Supplementary note: residue changes in a 71-residue minibinder against an antitoxin SocA-like Panacea domain-containing protein

The surface covered by the binder is a mixed one, with a greasy, tyrosine-rich groove at one end and a patch of charged and aromatic side chains at the other. It belongs to the antitoxin SocA-like Panacea domain-containing protein from Flavobacteriaceae, possibly as one domain of a longer chain. All structures and binding outcomes here are computed; none has been measured.

Target sequence: MDIQIDIFKHIVFELKEWYKEYHGIADAQFNEENDFSILKLIKLQFFVSAINSEKNTILLDNYEFFAMPYGPVETTTYAYVRNNNDLINFEISNFKIKFDSNRLLPNIDEDLLVEVKNSIHILKQKEPRLIVADAGTLVDLSHKWNCWKKNYAIARAQSKYSSVIPDNEIINDIKIINIDLA

Starting binder sequence: MDEFDLVNEDMIEFLKQLKDDHLKKLYNFIRGDLIEMRDGTTNPERKKKFEEQIEKLERVYKEIMEERAKQ

A model of the two together, with the target as the first chain:
Amino acid sequence: MDIQIDIFKHIVFELKEWYKEYHGIADAQFNEENDFSILKLIKLQFFVSAINSEKNTILLDNYEFFAMPYGPVETTTYAYVRNNNDLINFEISNFKIKFDSNRLLPNIDEDLLVEVKNSIHILKQKEPRLIVADAGTLVDLSHKWNCWKKNYAIARAQSKYSSVIPDNEIINDIKIINIDLA
Amino acid sequence: MDEFDLVNEDMIEFLKQLKDDHLKKLYNFIRGDLIEMRDGTTNPERKKKFEEQIEKLERVYKEIMEERAKQ
């Protein structure tokens, strides 16, 4: 199993806990009512990976984001999710996920686990509404980032679908997560 | 990836995940990009390929909106 996918499963778990906290609901109700589409999760993965990257790059060090028409995408994660509907802990679809509490999360390095939790804590403090934003709002928000704008323009100039976003451009970007700016 | 498969299955599936207002917004954004690429090349083979991608995108958008109108 790729380390990118193991980290992603922890990100999705912590996002689920955030969504539950926001709505005051339990796992059964989360499974019935969530809007965790593949697109929404991939956008949130970017924000989680980027928000604290000036202080700690460990998440970005494990990821490679590409500028696509619908915002930054970690291509290893996306390729896996599109080809594997039954992730060990989650069933992912175009519209929602189903969490299975009987399945264990993969082991990841403690430094990675701590940073996933820390990054989500920072997002929660800065923009609590992010977890309930729809996928379109998250795409629009990601389009405001200069690292995406620059590298999508490079892809367009070459008539390509996408181009890589260098980690340092994400690190040095203004971290735009306020959904009023979408 | 081949530059002429811009309106691919992944893009189509992501468009289907958007509500009507964001779908229209992203559709117009992508369509505008394709038009600009079509108009920016002097190679007639490339122009034709971009035109085909524009037509594909327009057909996809129409099909999505027609399906939503049934619901």
């Amino acid at each position: 199993m790729d380390i990118q996918i193991d980290i992603f499963k922890h990100i999705v778990f912590e996002l689920k806990e955030w969504y539950k906290e926001y709505h005051g609901i339990a796992d059964a109700q989360f499974n019935e009512e969530n809007d965790f589409s593949i697109l929404k999760l991939i956008k949130l993965q970017f924000f989680v990976s980027a928000i604290n990257s000036e202080k700690n790059t460990i998440l970005l060090d494990n990821y490679e984001f590409f500028a696509m028409p619908y915002g930054p995408v970690e291509t290893t994660t996306y390729a896996y999710v599109r080809n594997n509907n039954d992730l060990i802990n989650f069933e992912i679809s175009n519209f929602k996920i189903k969490f299975d509490s009987n399945r264990l999360l993969p082991n990841i390095d403690e430094d990675l686990l701590v940073e996933v939790k820390n990054s989500i804590h920072i997002l929660k403090q800065k923009e609590p509404r992010l977890i309930v934003a729809d996928a379109g709002t998250l795409v629009d928000l990601s389009h405001k980032w200069n690292c995406w704008k620059k590298n999508y323009a490079i892809a367009r100039a070459q008539s390509k679908y996408s181009s890589v976003i260098p980690d340092n451009e994400i690190i040095n970007d203004i971290k735009i997560i306020n959904i009023d700016l979408a | 990836m081949d530059e002429f498969d811009l309106v691919n299955e992944d893009m189509i599936e992501f468009l289907k995940q958007l509500k009507d207002d964001h779908l229209k917004k992203l559709y117009n954004f992508i369509r505008g990009d394709l038009i600009e690429m079509r108009d920016g090349t002097t190679n007639p083979e490339r122009k034709k390929k971009f035109e085909e991608q524009i037509e594909k995108l327009e057909r996809v958008y129409k099909e999505i909106m027609e399906e939503r109108a049934k619901q």

In the target, Ile38, Leu39, Ile42, Tyr70 and Tyr78 form the groove. Asp134 and Asp140 supply negative charge, while Trp148, Tyr152 and Arg156 make up the far patch. The starting binder, the first baseline, is modelled as three helices. Helix 1 lies along the groove, helix 2 crosses the acidic residues and the far patch, and helix 3 adds a little contact at Ser159.

The first mutant is L18F/L26F/D33M. In the baseline, Leu18, in the loop after helix 1, rests on the target's Leu39 and Ala135. Leu26, on helix 2, only grazes Pro69, Tyr70 and His143, and Asp33, further along that helix, hydrogen-bonds to Tyr152 and forms a salt bridge with Arg156. Predicted affinity is far lower, and the baseline stands. The mutant has no reliable modelled pose, so its new contacts cannot be read; loss of the charge facing Arg156 may contribute.

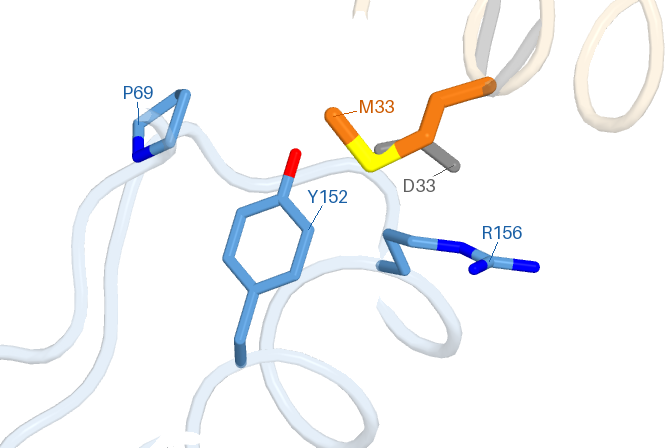
Close-up of D33M laid onto the earlier design's pose, with the old side chain gray, the new one orange and the target's Pro69, Tyr152 and Arg156 blue. Throughout, dashed lines are the polar contacts of just the one model drawn; the description keeps to bonds found in a majority of the models.

The next mutant, E13M/H22L/L26F, alters both helices. Glu13 hydrogen-bonds to the target's Asn94, His22 sits against Gly136 and hydrogen-bonds to Asp140, and Leu26 makes its slight contacts. The combination is predicted to be severely damaging, so the baseline is kept. No dependable pose emerges, but two polar side chains that had hydrogen-bonding partners are gone, which probably costs something.

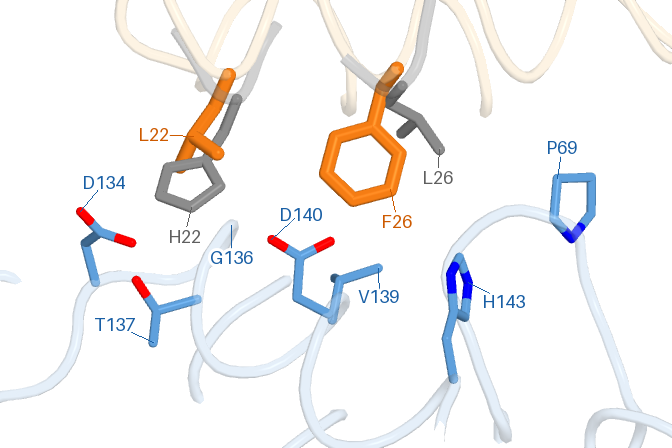
Close-up of L26F and H22L, with the target's Pro69, Asp134, Gly136, Thr137, Val139, Asp140 and His143.

In F14I/Q17R/K25V, Phe14 starts out buried in the groove against Ile38, Leu39, Ile42, Tyr70 and Tyr78. Gln17 touches Asn94 and hydrogen-bonds to the backbone of Leu39, and Lys25 pairs with Asp140. This mutant is expected to be a much weaker binder and is not carried forward. Its placement is too uncertain to show replacement contacts; the lost aromatic ring and the lost positive charge are plausible reasons, though the three changes cannot be separated.

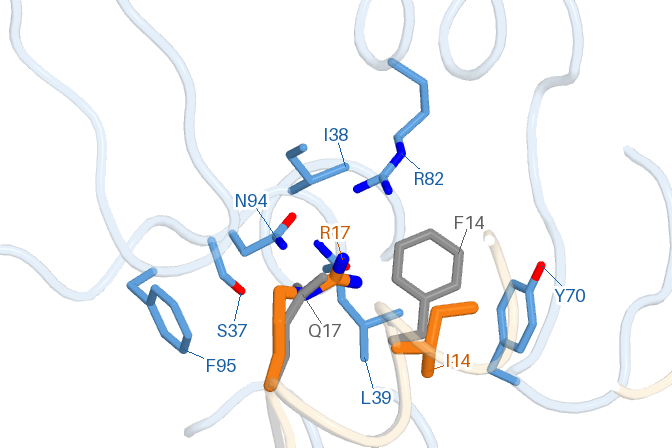
Close-up of F14I and Q17R laid onto the earlier design's pose, with the target's Ser37, Ile38, Leu39, Tyr70, Arg82, Asn94 and Phe95.

L26F is then made alone, replacing the leucine that grazes Pro69, Tyr70 and His143. The change is predicted to be damaging, and the baseline remains. Without a trustworthy pose, the contacts do not explain why a larger apolar side chain should hurt here.

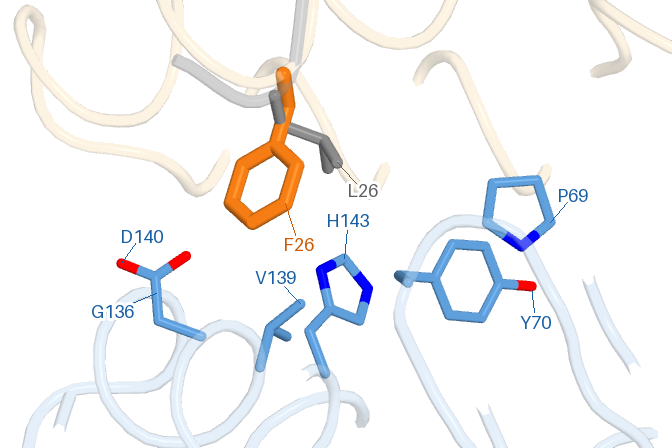
Close-up of L26F, with the target's Pro69, Tyr70, Gly136, Val139, Asp140 and His143.

D33M is also made alone, at the helix 2 aspartate that contacts Tyr152 and Arg156. It is expected to reduce affinity greatly, so Asp33 stays in the baseline. The pose is again unresolved. The simplest inference is that methionine, being uncharged, cannot replace the salt bridge to Arg156.

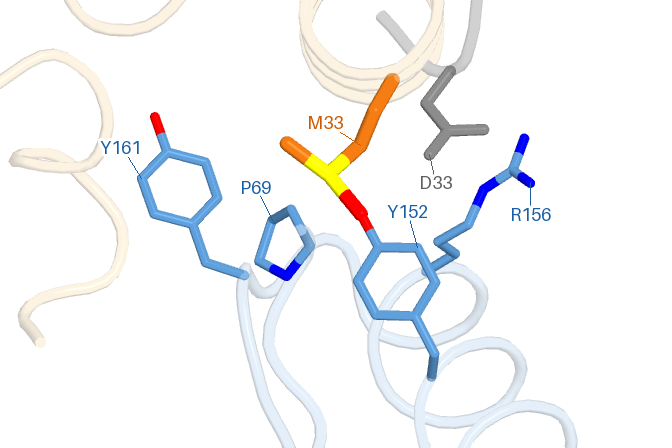
Close-up of D33M, with the target's Pro69, Tyr152, Arg156 and Tyr161.

F14E puts an acid where the phenylalanine meets Ile38, Leu39, Ile42, Tyr70 and Tyr78. Predicted affinity is far lower, and the change is dropped. No new contacts can be assigned with confidence, but a negative charge is poorly suited to such an apolar, aromatic pocket.

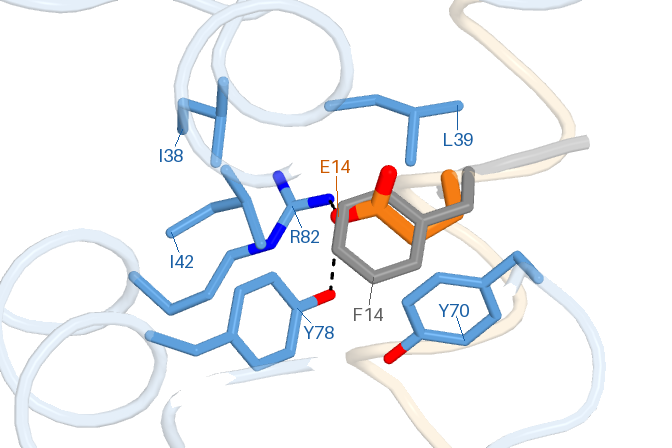
Close-up of F14E, with the target's Ile38, Leu39, Ile42, Tyr70, Tyr78 and Arg82.

The mutant L18F/F29L/F50N touches three regions. Leu18 lies on Leu39 and Ala135, Phe29 on helix 2 stacks its bulk against Trp148 and Tyr152, and Phe50 on helix 3 meets Ser159. Together the changes are predicted to be badly damaging, leaving the baseline as it was. The model gives no firm pose; two aromatic rings are lost, but no single change can be blamed.

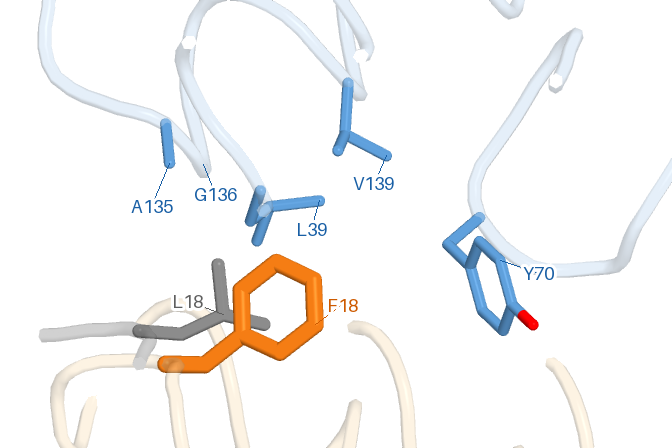
Close-up of L18F, with the target's Leu39, Tyr70, Ala135, Gly136 and Val139.

D10M/L18F/I30V begins from Asp10 on helix 1, which contacts and hydrogen-bonds to the target's Tyr78, from Leu18 on Leu39 and Ala135, and from Ile30 on helix 2, which touches Pro69. This mutant is predicted to be strongly advantageous, and all three changes enter the baseline. Met10 now reaches Met68, Val73 and Tyr78; Phe18 covers Leu39, Tyr70 and Gly136; Val30 meets Tyr70. More apolar contact probably outweighs the lost hydrogen bond to Tyr78, although the gain belongs to the set. Elsewhere, Glu3 gains a hydrogen bond to Ser162, while Glu13 loses its bond to Asn94.

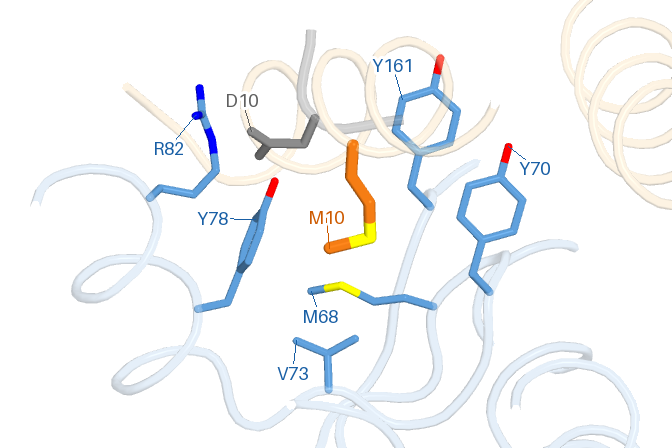
Close-up of D10M, with the target's Met68, Tyr70, Val73, Tyr78, Arg82 and Tyr161.

F4R, on this new baseline, replaces a helix 1 phenylalanine that rests on Tyr161. The change is predicted to be tolerated, with affinity about the same, and Phe4 is retained. Arg4 still lies against Tyr161, which fits the neutral result: arginine's long side chain can also cover an aromatic ring.

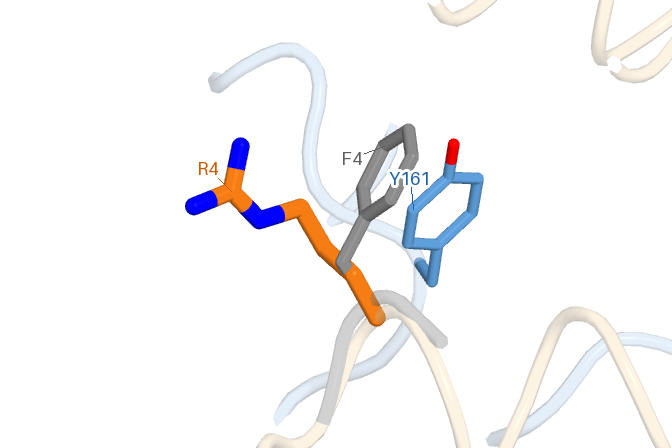
Close-up of F4R, with the target's Tyr161.

In L6F/M10I/D33M, Leu6 on helix 1 contacts Tyr78, Met10 contacts Met68, Val73 and Tyr78, and Asp33 holds Tyr152 and Arg156. The mutant is expected to be a far weaker binder, and the baseline does not move. Its pose cannot be trusted. Losing the charge opposite Arg156 is a likely contributor, while the effects of L6F and M10I remain unknown.

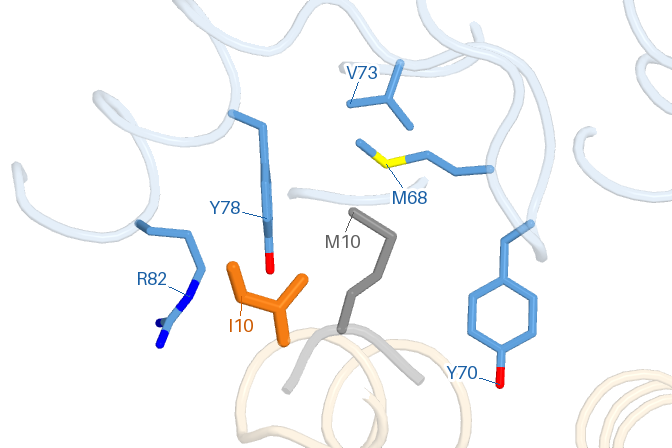
Close-up of M10I laid onto the earlier design's pose, with the target's Met68, Tyr70, Val73, Tyr78 and Arg82.

L6Y/F29V/M37H changes Leu6 at Tyr78, Phe29 among Pro69, His143, Trp148 and Tyr152, and Met37, late in helix 2, at Ser159 and Tyr161. Predicted affinity drops sharply, so the mutant is set aside. The binder shifts: Tyr6 moves to Lys160 and Tyr161, His37 touches Arg156 and Ser159, and Val29 has no steady partner. The smaller valine may simply be unable to fill the space of the phenylalanine, but the other changes could matter too.

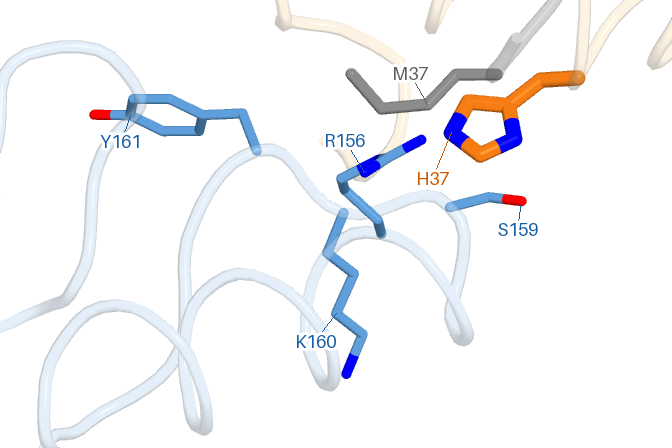
Close-up of M37H, with the target's Arg156, Ser159, Lys160 and Tyr161.

With V7L/L26P/D33A, the residues replaced are Val7 on helix 1, resting on Met68, Pro69 and Tyr161; Leu26, now against Val139; and Asp33 with its polar contacts to Tyr152 and Arg156. The mutant is predicted to be a weaker binder and the baseline holds. Leu7 keeps Met68 and Tyr161, Pro26 turns to Tyr70, and Ala33 retains only a hydrogen bond from its own backbone to Arg156. The missing aspartate charge is a reasonable suspect, as is proline, which generally disrupts helices.

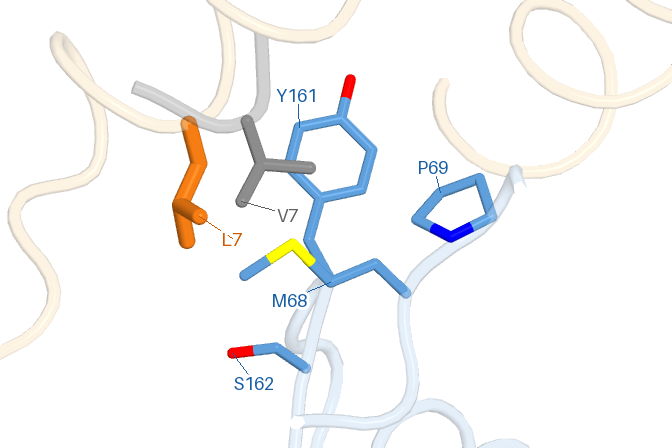
Close-up of V7L, with the target's Met68, Pro69, Tyr161 and Ser162.

H22N/K25M/L34M alters three helix 2 positions. His22 touches Gly136 and Thr137 and hydrogen-bonds to Asp140, Lys25 forms a salt bridge with Asp140, and Leu34 lies on Tyr161. The set is expected to reduce affinity greatly and is not kept. The binder adopts a different pose in which Asn22 and Met25 have no steady contacts and Met34 only brushes Tyr70. Loss of the lysine's charge next to Asp140 may help explain this, but the share of each change is unresolved.

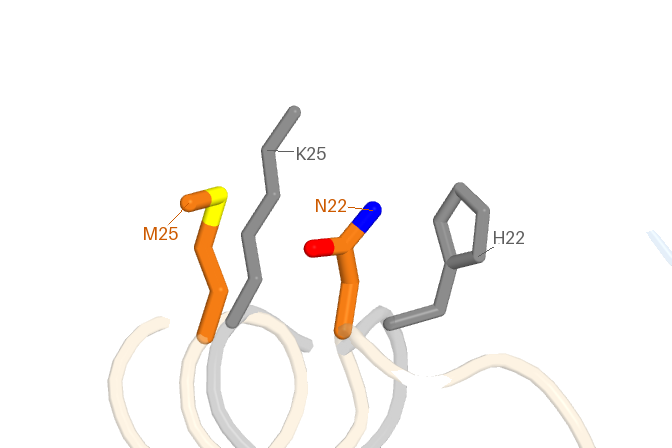
Close-up of H22N and K25M, with the old binder laid onto the new pose and no target residue close enough to be drawn.

E3Q/L6Y/F14W lies wholly on helix 1. Glu3 hydrogen-bonds to Ser162, Leu6 touches Tyr78, and Phe14 fills the pocket of Ile38, Leu39, Tyr70 and Tyr78. Predicted affinity is lower, so the baseline is unchanged. Trp14 keeps its predecessor's contacts, whereas Gln3 merely brushes Phe66 and Tyr6 moves to Arg82. The loss of the Ser162 hydrogen bond may contribute, but the contacts do not single out a cause.

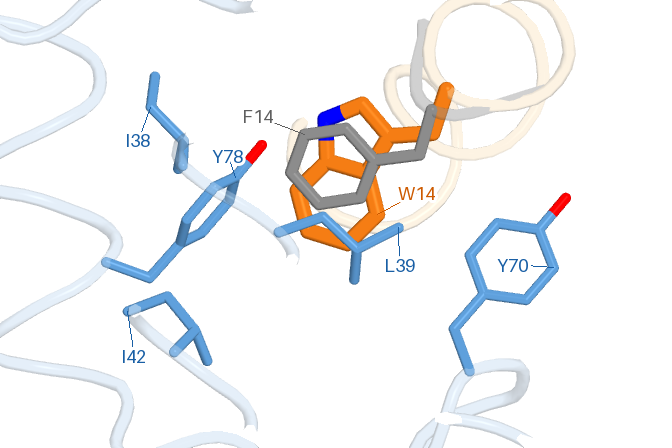
Close-up of F14W, with the target's Ile38, Leu39, Ile42, Tyr70 and Tyr78.

L26F is now made alone on the baseline carrying Met10, Phe18 and Val30, where Leu26 rests on Val139. Here it is predicted to be advantageous, and it joins the baseline. Phe26 keeps Val139 and adds Tyr70 and Gly136, so the larger aromatic surface probably helps. The same change is predicted to be damaging in the starting binder, so its value depends on the surrounding design.

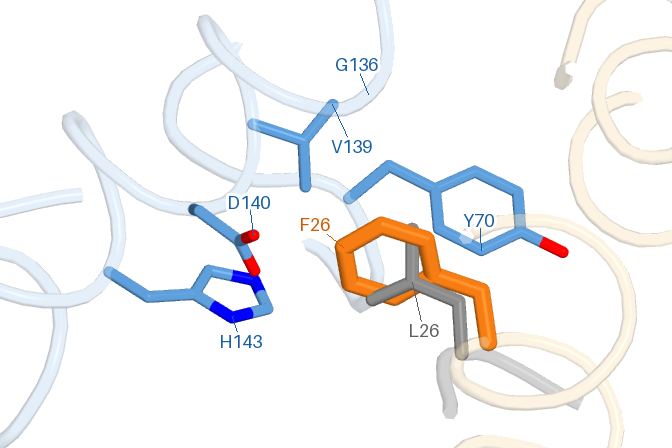
Close-up of L26F, with the target's Tyr70, Gly136, Val139, Asp140 and His143.

The best design overall is therefore the starting binder with D10M/L18F/L26F/I30V, and its predicted affinity is far higher than that of the start.

Final binder sequence: MDEFDLVNEMMIEFLKQFKDDHLKKFYNFVRGDLIEMRDGTTNPERKKKFEEQIEKLERVYKEIMEERAKQ

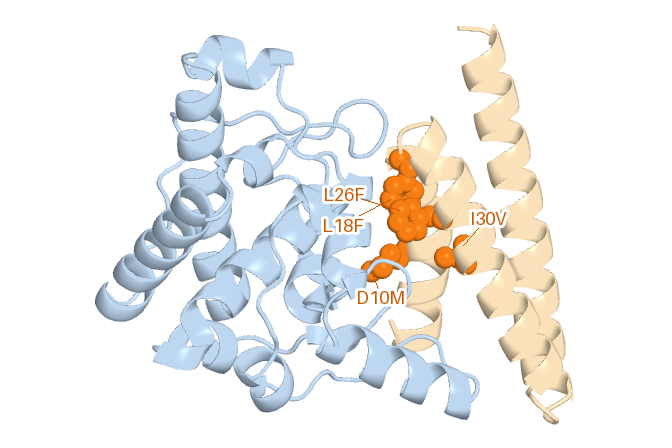
The whole final complex, with the target pale blue, the binder pale orange and the side chains that differ from the start shown as orange spheres.

Taken together, the predictions favor a binder that matches each part of this surface in kind. In the groove, position 14 wants an apolar aromatic side chain: glutamate alone is strongly disfavored, while isoleucine and tryptophan appear only in losing combinations. Methionine at 10 and phenylalanine at 18 suit the neighboring apolar surface, though they are favored as a set with valine at 30. Phenylalanine at 26 is favored once that set is in place, not before it.

Across the charged patch, aspartate at 33 is the clearest requirement, since methionine alone is strongly disfavored and every combination that removes the acid also loses. Lysine at 25 and histidine at 22 complement Asp140, and phenylalanine at 29 fills the space near Trp148 and Tyr152; these three are supported only by combined changes. Position 4 is more forgiving, accepting phenylalanine or arginine against Tyr161. What the predictions advise against is charge in the groove, loss of the acid facing Arg156 and, more tentatively, trimming the aromatic side chain at 29.